The target is an aegerolysin from a fungus of the family Cordycipitaceae. Its binding site is a surface of β-strands and adjoining loops, where aromatic and aliphatic side chains lie among charged and polar ones.

Target sequence: MAYAQWVSVTIVNLVHTGLITVQDAQMIWGKFYEGENKNSEILPEQVNKTTVASGAQASVGASGRSDSSSGVEGSFSLFLGGQKICGVYFSCPWGDKWNDFQLKDYDAATSPYSITTSPINRDSGALGNVTVTVLSR

Starting minibinder, 63 residues: QLPPNYSRSRYYLDRFKDFPEGLKAFLEFLKEQGVDPQDITKEEKDAYMEEFYKKHPHLFKPV

Computed backbone of the complex, before any changes:
Amino acid sequence: MAYAQWVSVTIVNLVHTGLITVQDAQMIWGKFYEGENKNSEILPEQVNKTTVASGAQASVGASGRSDSSSGVEGSFSLFLGGQKICGVYFSCPWGDKWNDFQLKDYDAATSPYSITTSPINRDSGALGNVTVTVLSR
Amino acid sequence: QLPPNYSRSRYYLDRFKDFPEGLKAFLEFLKEQGVDPQDITKEEKDAYMEEFYKKHPHLFKPV
Repeated sequence: MAYAQWVSVTIVNLVHTGLITVQDAQMIWGKFYEGENKNSEILPEQVNKTTVASGAQASVGASGRSDSSSGVEGSFSLFLGGQKICGVYFSCPWGDKWNDFQLKDYDAATSPYSITTSPINRDSGALGNVTVTVLSR
Repeated sequence: QLPPNYSRSRYYLDRFKDFPEGLKAFLEFLKEQGVDPQDITKEEKDAYMEEFYKKHPHLFKPV
């Protein structure tokens, strides 16, 4: 239970038709984990098997490693109907300080989708649970 | 120019034309240098990102 730096991204698919898939999972620092068990490391290739049916949700988790002085920083992309709809970037640094969470490759003014996030802890500590919600415009 | 908590690496990460492509290429660049990003300091990562930009400016948005 000692992972100080972590994020769980819950992807909520509110598009009426279409499957969201996760692709391009990459880890700079830390690891992805499966389910709610931060000890259960999974590789990016397993994260890339994540799918979210219309009306469903699924989560992608990442944490520092169990040794001290480990932050987490990584990304993945969301696709719908074979088209990238955004990237998801997260950073929870060890020691010093500001967390970051951003949608990448997404322009709200031009996208056919409304993609929103729950509030982001941009201070220190874990990013915690973040919801990314996808709707058609 | 940059916000006080805004690293040089973050500046370049915000300027990729295609974020997953750019990030993958940067991580491959580090691997070619024999570098594991988990083993370097922020300052070292910033320095490697500067070199990466010089070699691969086409992966970044125009100034």

All the structures here are computed, and every outcome comes from scoring a predicted interface, not from measurement.

At the start, the binder's first helix rests L13 on target Y89, while R10 and D14 form salt bridges with target D100 and K104. The second helix sets F19 against target S75, Y89 and K104, and L23 against target Q26 and I28. In the third, K45 pairs with target E73. From the binder's loops, N5 and Q38 lean on target W98 and W29, respectively. This design is our first reference, and any candidate that improves on the reference replaces it.

P20A, in the second helix, is superior by the score and is carried forward. Like the proline, alanine touches target D24 and hydrogen-bonds through its backbone to target Q26, so the contacts do not explain the gain. Alanine may simply suit the helix better.

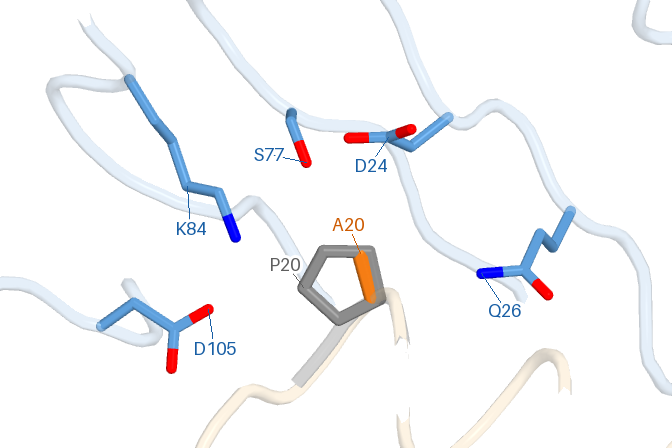
P20A near target D24 and Q26, with the old side chain in gray, the new one in orange and target residues in blue. Each close-up shows one of several predicted models, with close polar atoms joined by dashes; a bond that most other predictions lack is treated as absent in the text.

Combining F19W and L23F in the same helix gives a candidate that is far less likely to bind, by the model. The original side chains fit against the target's strands, whereas the enlarged pair yields no reliable placement. Crowding is plausible, though we cannot assign it to either substitution.

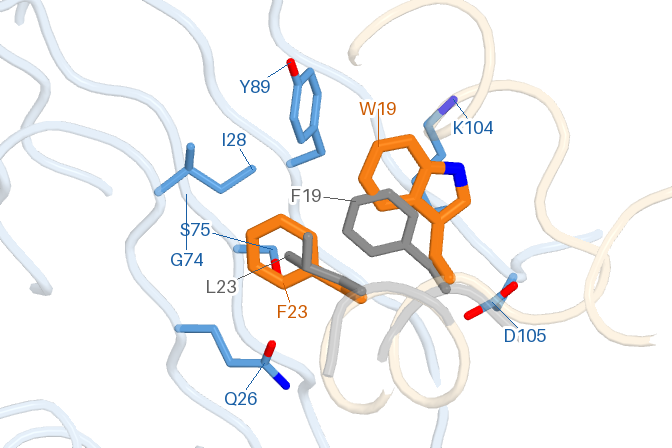
F19W and L23F with target Q26, I28, S75, Y89 and K104.

F19E is expected to reduce affinity sharply. The prediction no longer settles on a bound arrangement. Presumably a carboxylate, which is costly to strip of water, cannot replace a ring lying against target Y89 and K104.

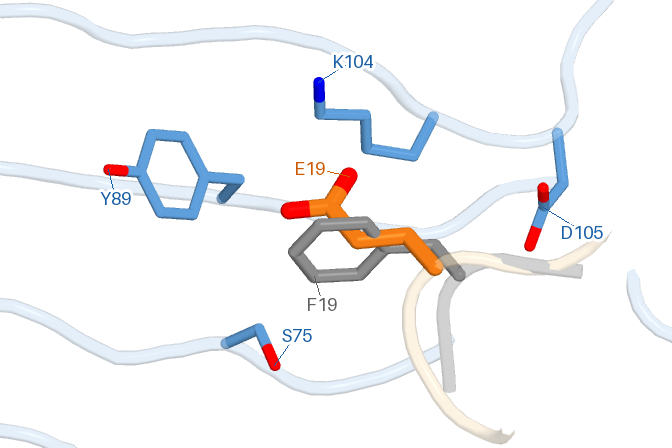
F19E laid onto the reference pose, beside target S75, Y89, K104 and D105.

With F19H, the score is about level, and the reference keeps phenylalanine. Histidine preserves the packing against target Y89 and K104 and the backbone hydrogen bond to target D105, and it hydrogen-bonds to target S75. A flat ring of roughly this size seems to be what matters, even if it is polar.

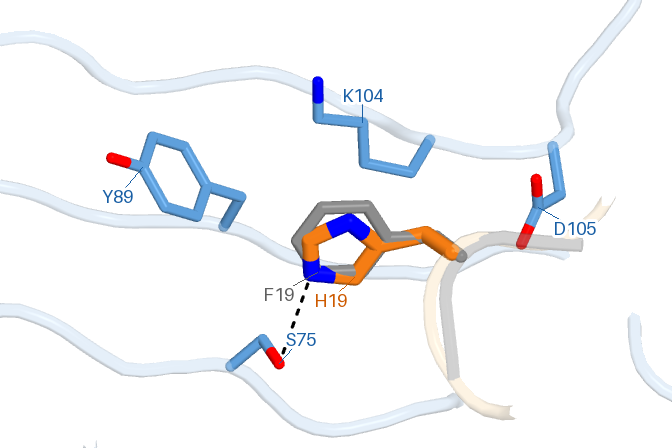
F19H among target S75, Y89, K104 and D105.

K42W, in the third helix, is expected to enhance affinity and joins the reference. The lysine sits close to another positive charge, target K97. Tryptophan instead lies against that residue and target W29 and P93, so it probably both relieves repulsion and buries nonpolar surface. Binder N5 and R10 also gain hydrogen bonds to the backbone of target W98.

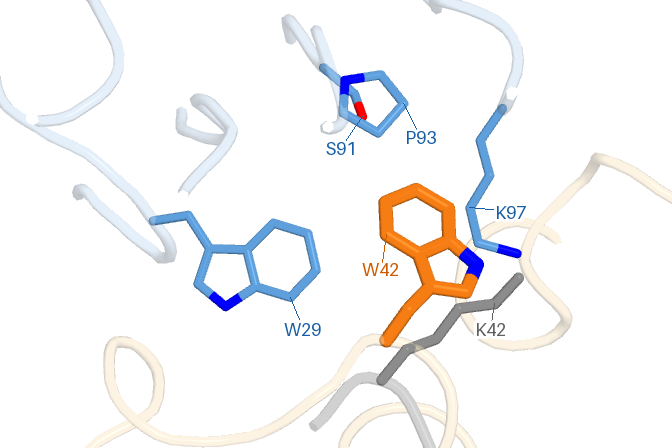
K42W with target W29, S91, P93 and K97.

Back in the second helix, F19V is far inferior by the score. Valine still reaches target K104 and keeps the backbone bond to target D105, but loses target S75 and Y89, apparently being too short to stand in for a ring. Binder L23 also parts from target Q26, and binder N5 loses its backbone bond with target W98.

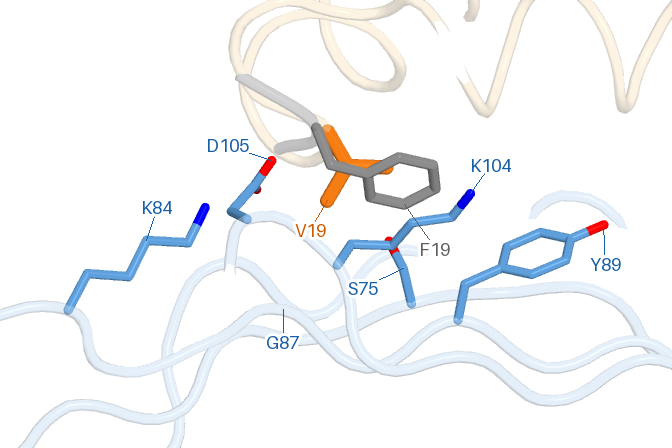
F19V beside target S75, Y89, K104 and D105.

Q38I, in the loop before the third helix, makes binding much less likely, by the model. Both side chains lie against target W29, but only glutamine hydrogen-bonds to the backbone of target I28 and G30. That suggests the amide is what secures this loop to the target.

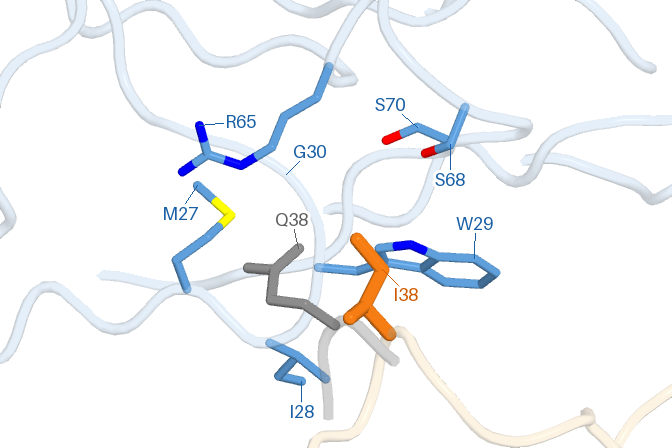
Q38I with target I28, W29, G30 and R65.

For K45I, in the third helix, a large drop in affinity is predicted. Isoleucine cannot form the lysine's salt bridge with target E73. That is a likely cause, although the resulting complex is too uncertain for us to read new contacts from it.

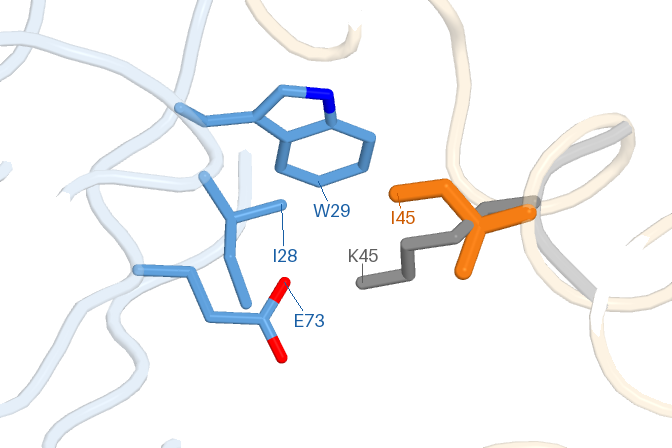
K45I superimposed on the reference pose, near target I28, W29 and E73.

The candidate pairing L13M in the first helix with K24R in the second is more likely to bind, by the model, and both substitutions are kept. Methionine rests on target Y89 as leucine does. Arginine retains the backbone bond to target Q26 and adds a salt bridge with target D24, while binder N5 gives up its backbone bond with target W98. The new bridge is a tempting explanation, but neither substitution is tested alone.

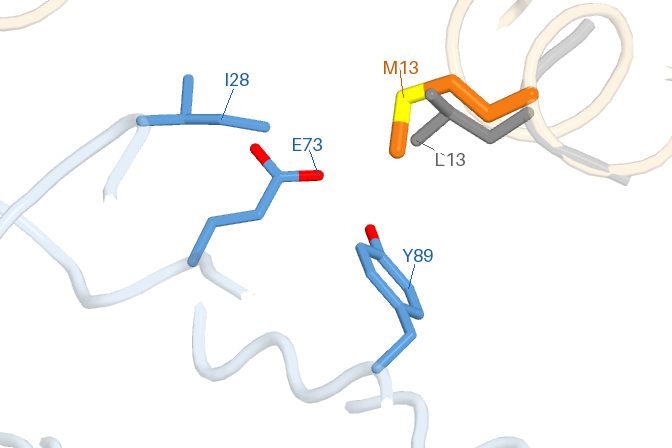
L13M with target I28, E73 and Y89.

L23D, in the second helix, scores far below this reference. Leucine covers target Q26 and I28, and with aspartate there is no dependable docking. A short, charged side chain is probably a poor partner for the hydrocarbon of target I28.

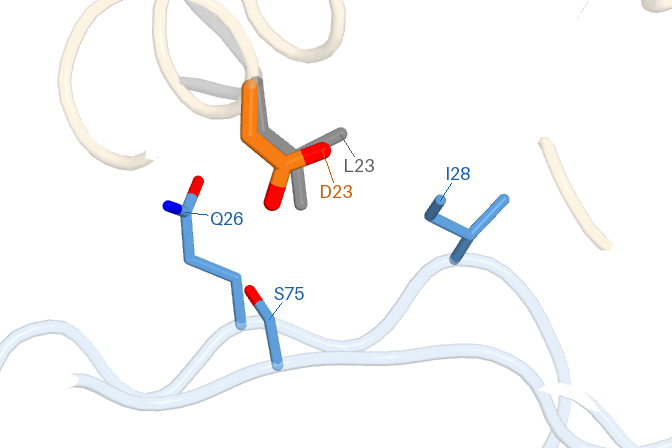
L23D laid onto the reference pose, beside target Q26, I28 and S75.

In the first helix, M13S is expected to reduce affinity greatly. Serine loses target Y89 and finds no lasting partner, which suggests that the position needs nonpolar reach. Binder R10 gains a salt bridge with target D100, but binder N5 and R10 lose hydrogen bonds to the target backbone, and binder P37 leaves target I28.

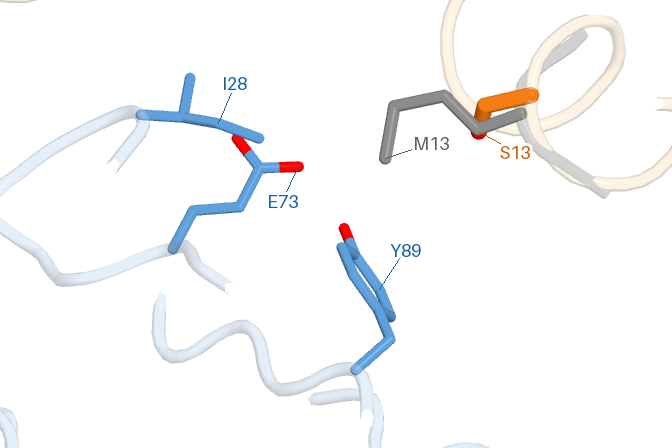
M13S near target I28, E73 and Y89.

K45N, in the third helix, is inferior by the score. The shorter, neutral asparagine gives up the bridge to target E73 and makes no consistent contact. Binder L27 picks up target I28, while binder Q38 loses its bond to target G30. The penalty is milder than with isoleucine, but again points to the charge pair.

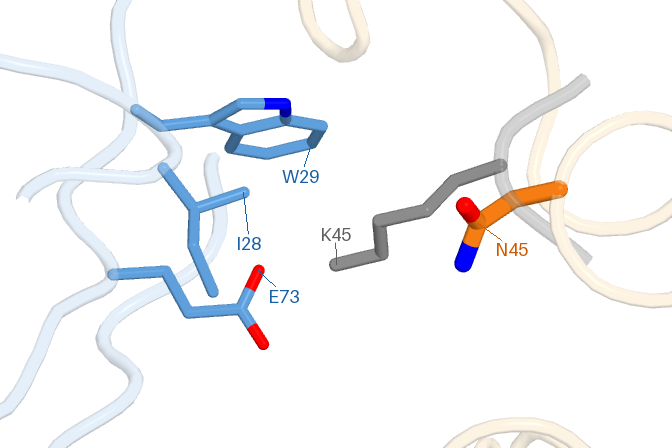
K45N with target I28, W29 and E73.

Together, Q38L and K45Q leave the design much less likely to bind, by the model. Leucine stays on target W29 without the hydrogen bonds to the target backbone, and the new glutamine only grazes target I28 and E73. Binder N5 and P37 shed contacts too. The result agrees with the earlier substitutions at both positions, though their shares cannot be separated.

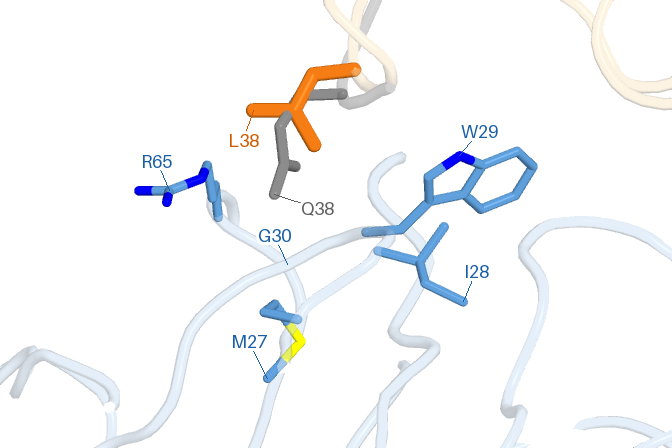
Q38L beside target I28, W29, G30 and R65.

D14Q in the first helix, combined with P37F in the loop before the third, is far inferior by the score. Glutamine trades the salt bridge with target K104 for a glancing contact. Phenylalanine, like proline, lies on target I28 and bonds through its backbone to target W29. Elsewhere, binder P3 and R10 lose their packing against target W98 and D100. The missing charge, a less rigid loop, or both could be responsible.

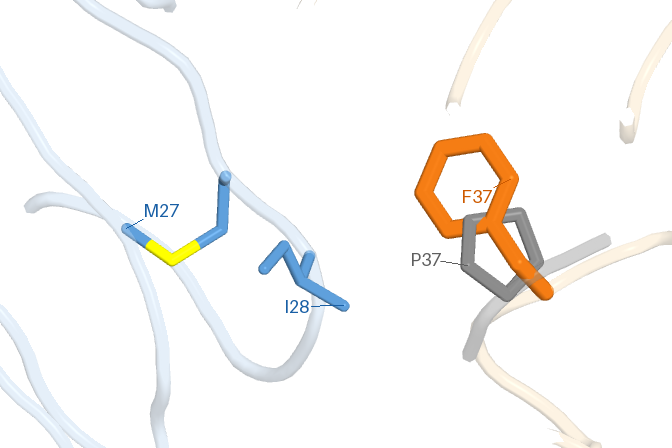
P37F with target M27 and I28.

N5Y, in the N-terminal loop, leaves predicted affinity essentially unchanged and is not adopted. Tyrosine keeps the contact with target K97 and W98 but lacks asparagine's hydrogen bond to the backbone of target D96. Either that bond contributes little or the larger ring makes up for it.

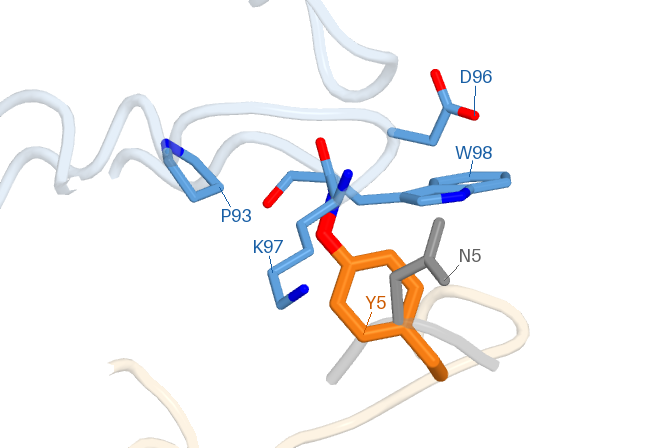
N5Y near target P93, D96, K97 and W98.

L23H, in the second helix, is expected to reduce affinity steeply. Leucine's fit against target Q26 and I28 gives way to a complex that cannot be placed with confidence. Given the aspartate result and the candidate containing L23F, this spot appears to prefer an aliphatic side chain of moderate size.

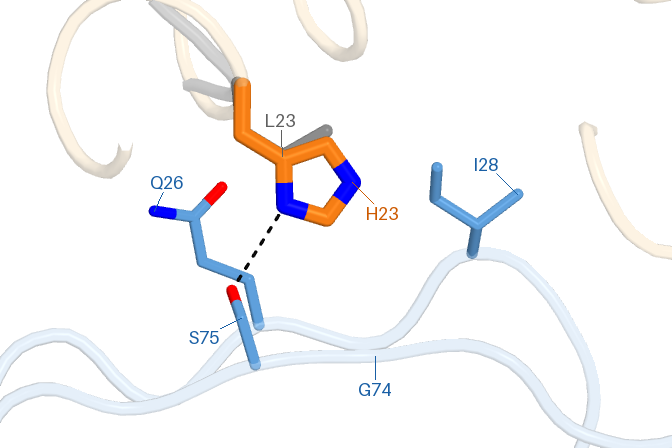
L23H with target Q26, I28, G74 and S75.

The best design overall carries L13M, P20A, K24R and K42W. It is far superior to the start by the score, and its interface is predicted with confidence.

Final sequence: QLPPNYSRSRYYMDRFKDFAEGLRAFLEFLKEQGVDPQDITWEEKDAYMEEFYKKHPHLFKPV

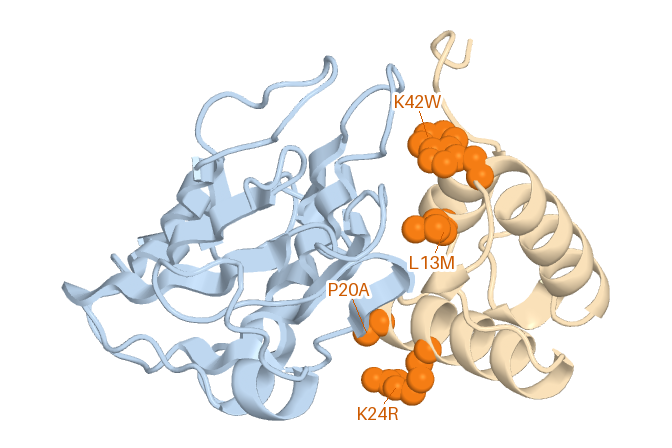
The whole final complex, with the target in pale blue, the binder in pale orange and the side chains that differ from the start as orange spheres.

Against this target, the predictions favor closely fitted packing over the strands. That means a flat ring at binder position 19, phenylalanine or histidine, against target Y89 and K104; a long nonpolar side chain at 13, methionine or leucine, on target Y89; and leucine at 23 on target Q26 and I28. They prefer tryptophan to lysine at binder position 42, beside target W29, P93 and K97, and alanine to proline at 20. Binder position 5 accepts either asparagine or tyrosine.

Around that packing, they favor specific polar partners: binder Q38 for the backbone of target I28 and G30, and binder K45 for target E73. Binder D14 and R24, paired with target K104 and D24, also look useful, though the evidence comes only from combined substitutions. The changes to avoid, by the model, are shrinking binder position 13 to serine or 19 to valine, placing an acid at 19 or 23 or a histidine at 23, enlarging 19 and 23 together, and removing the amide at 38 or the positive charge at 45.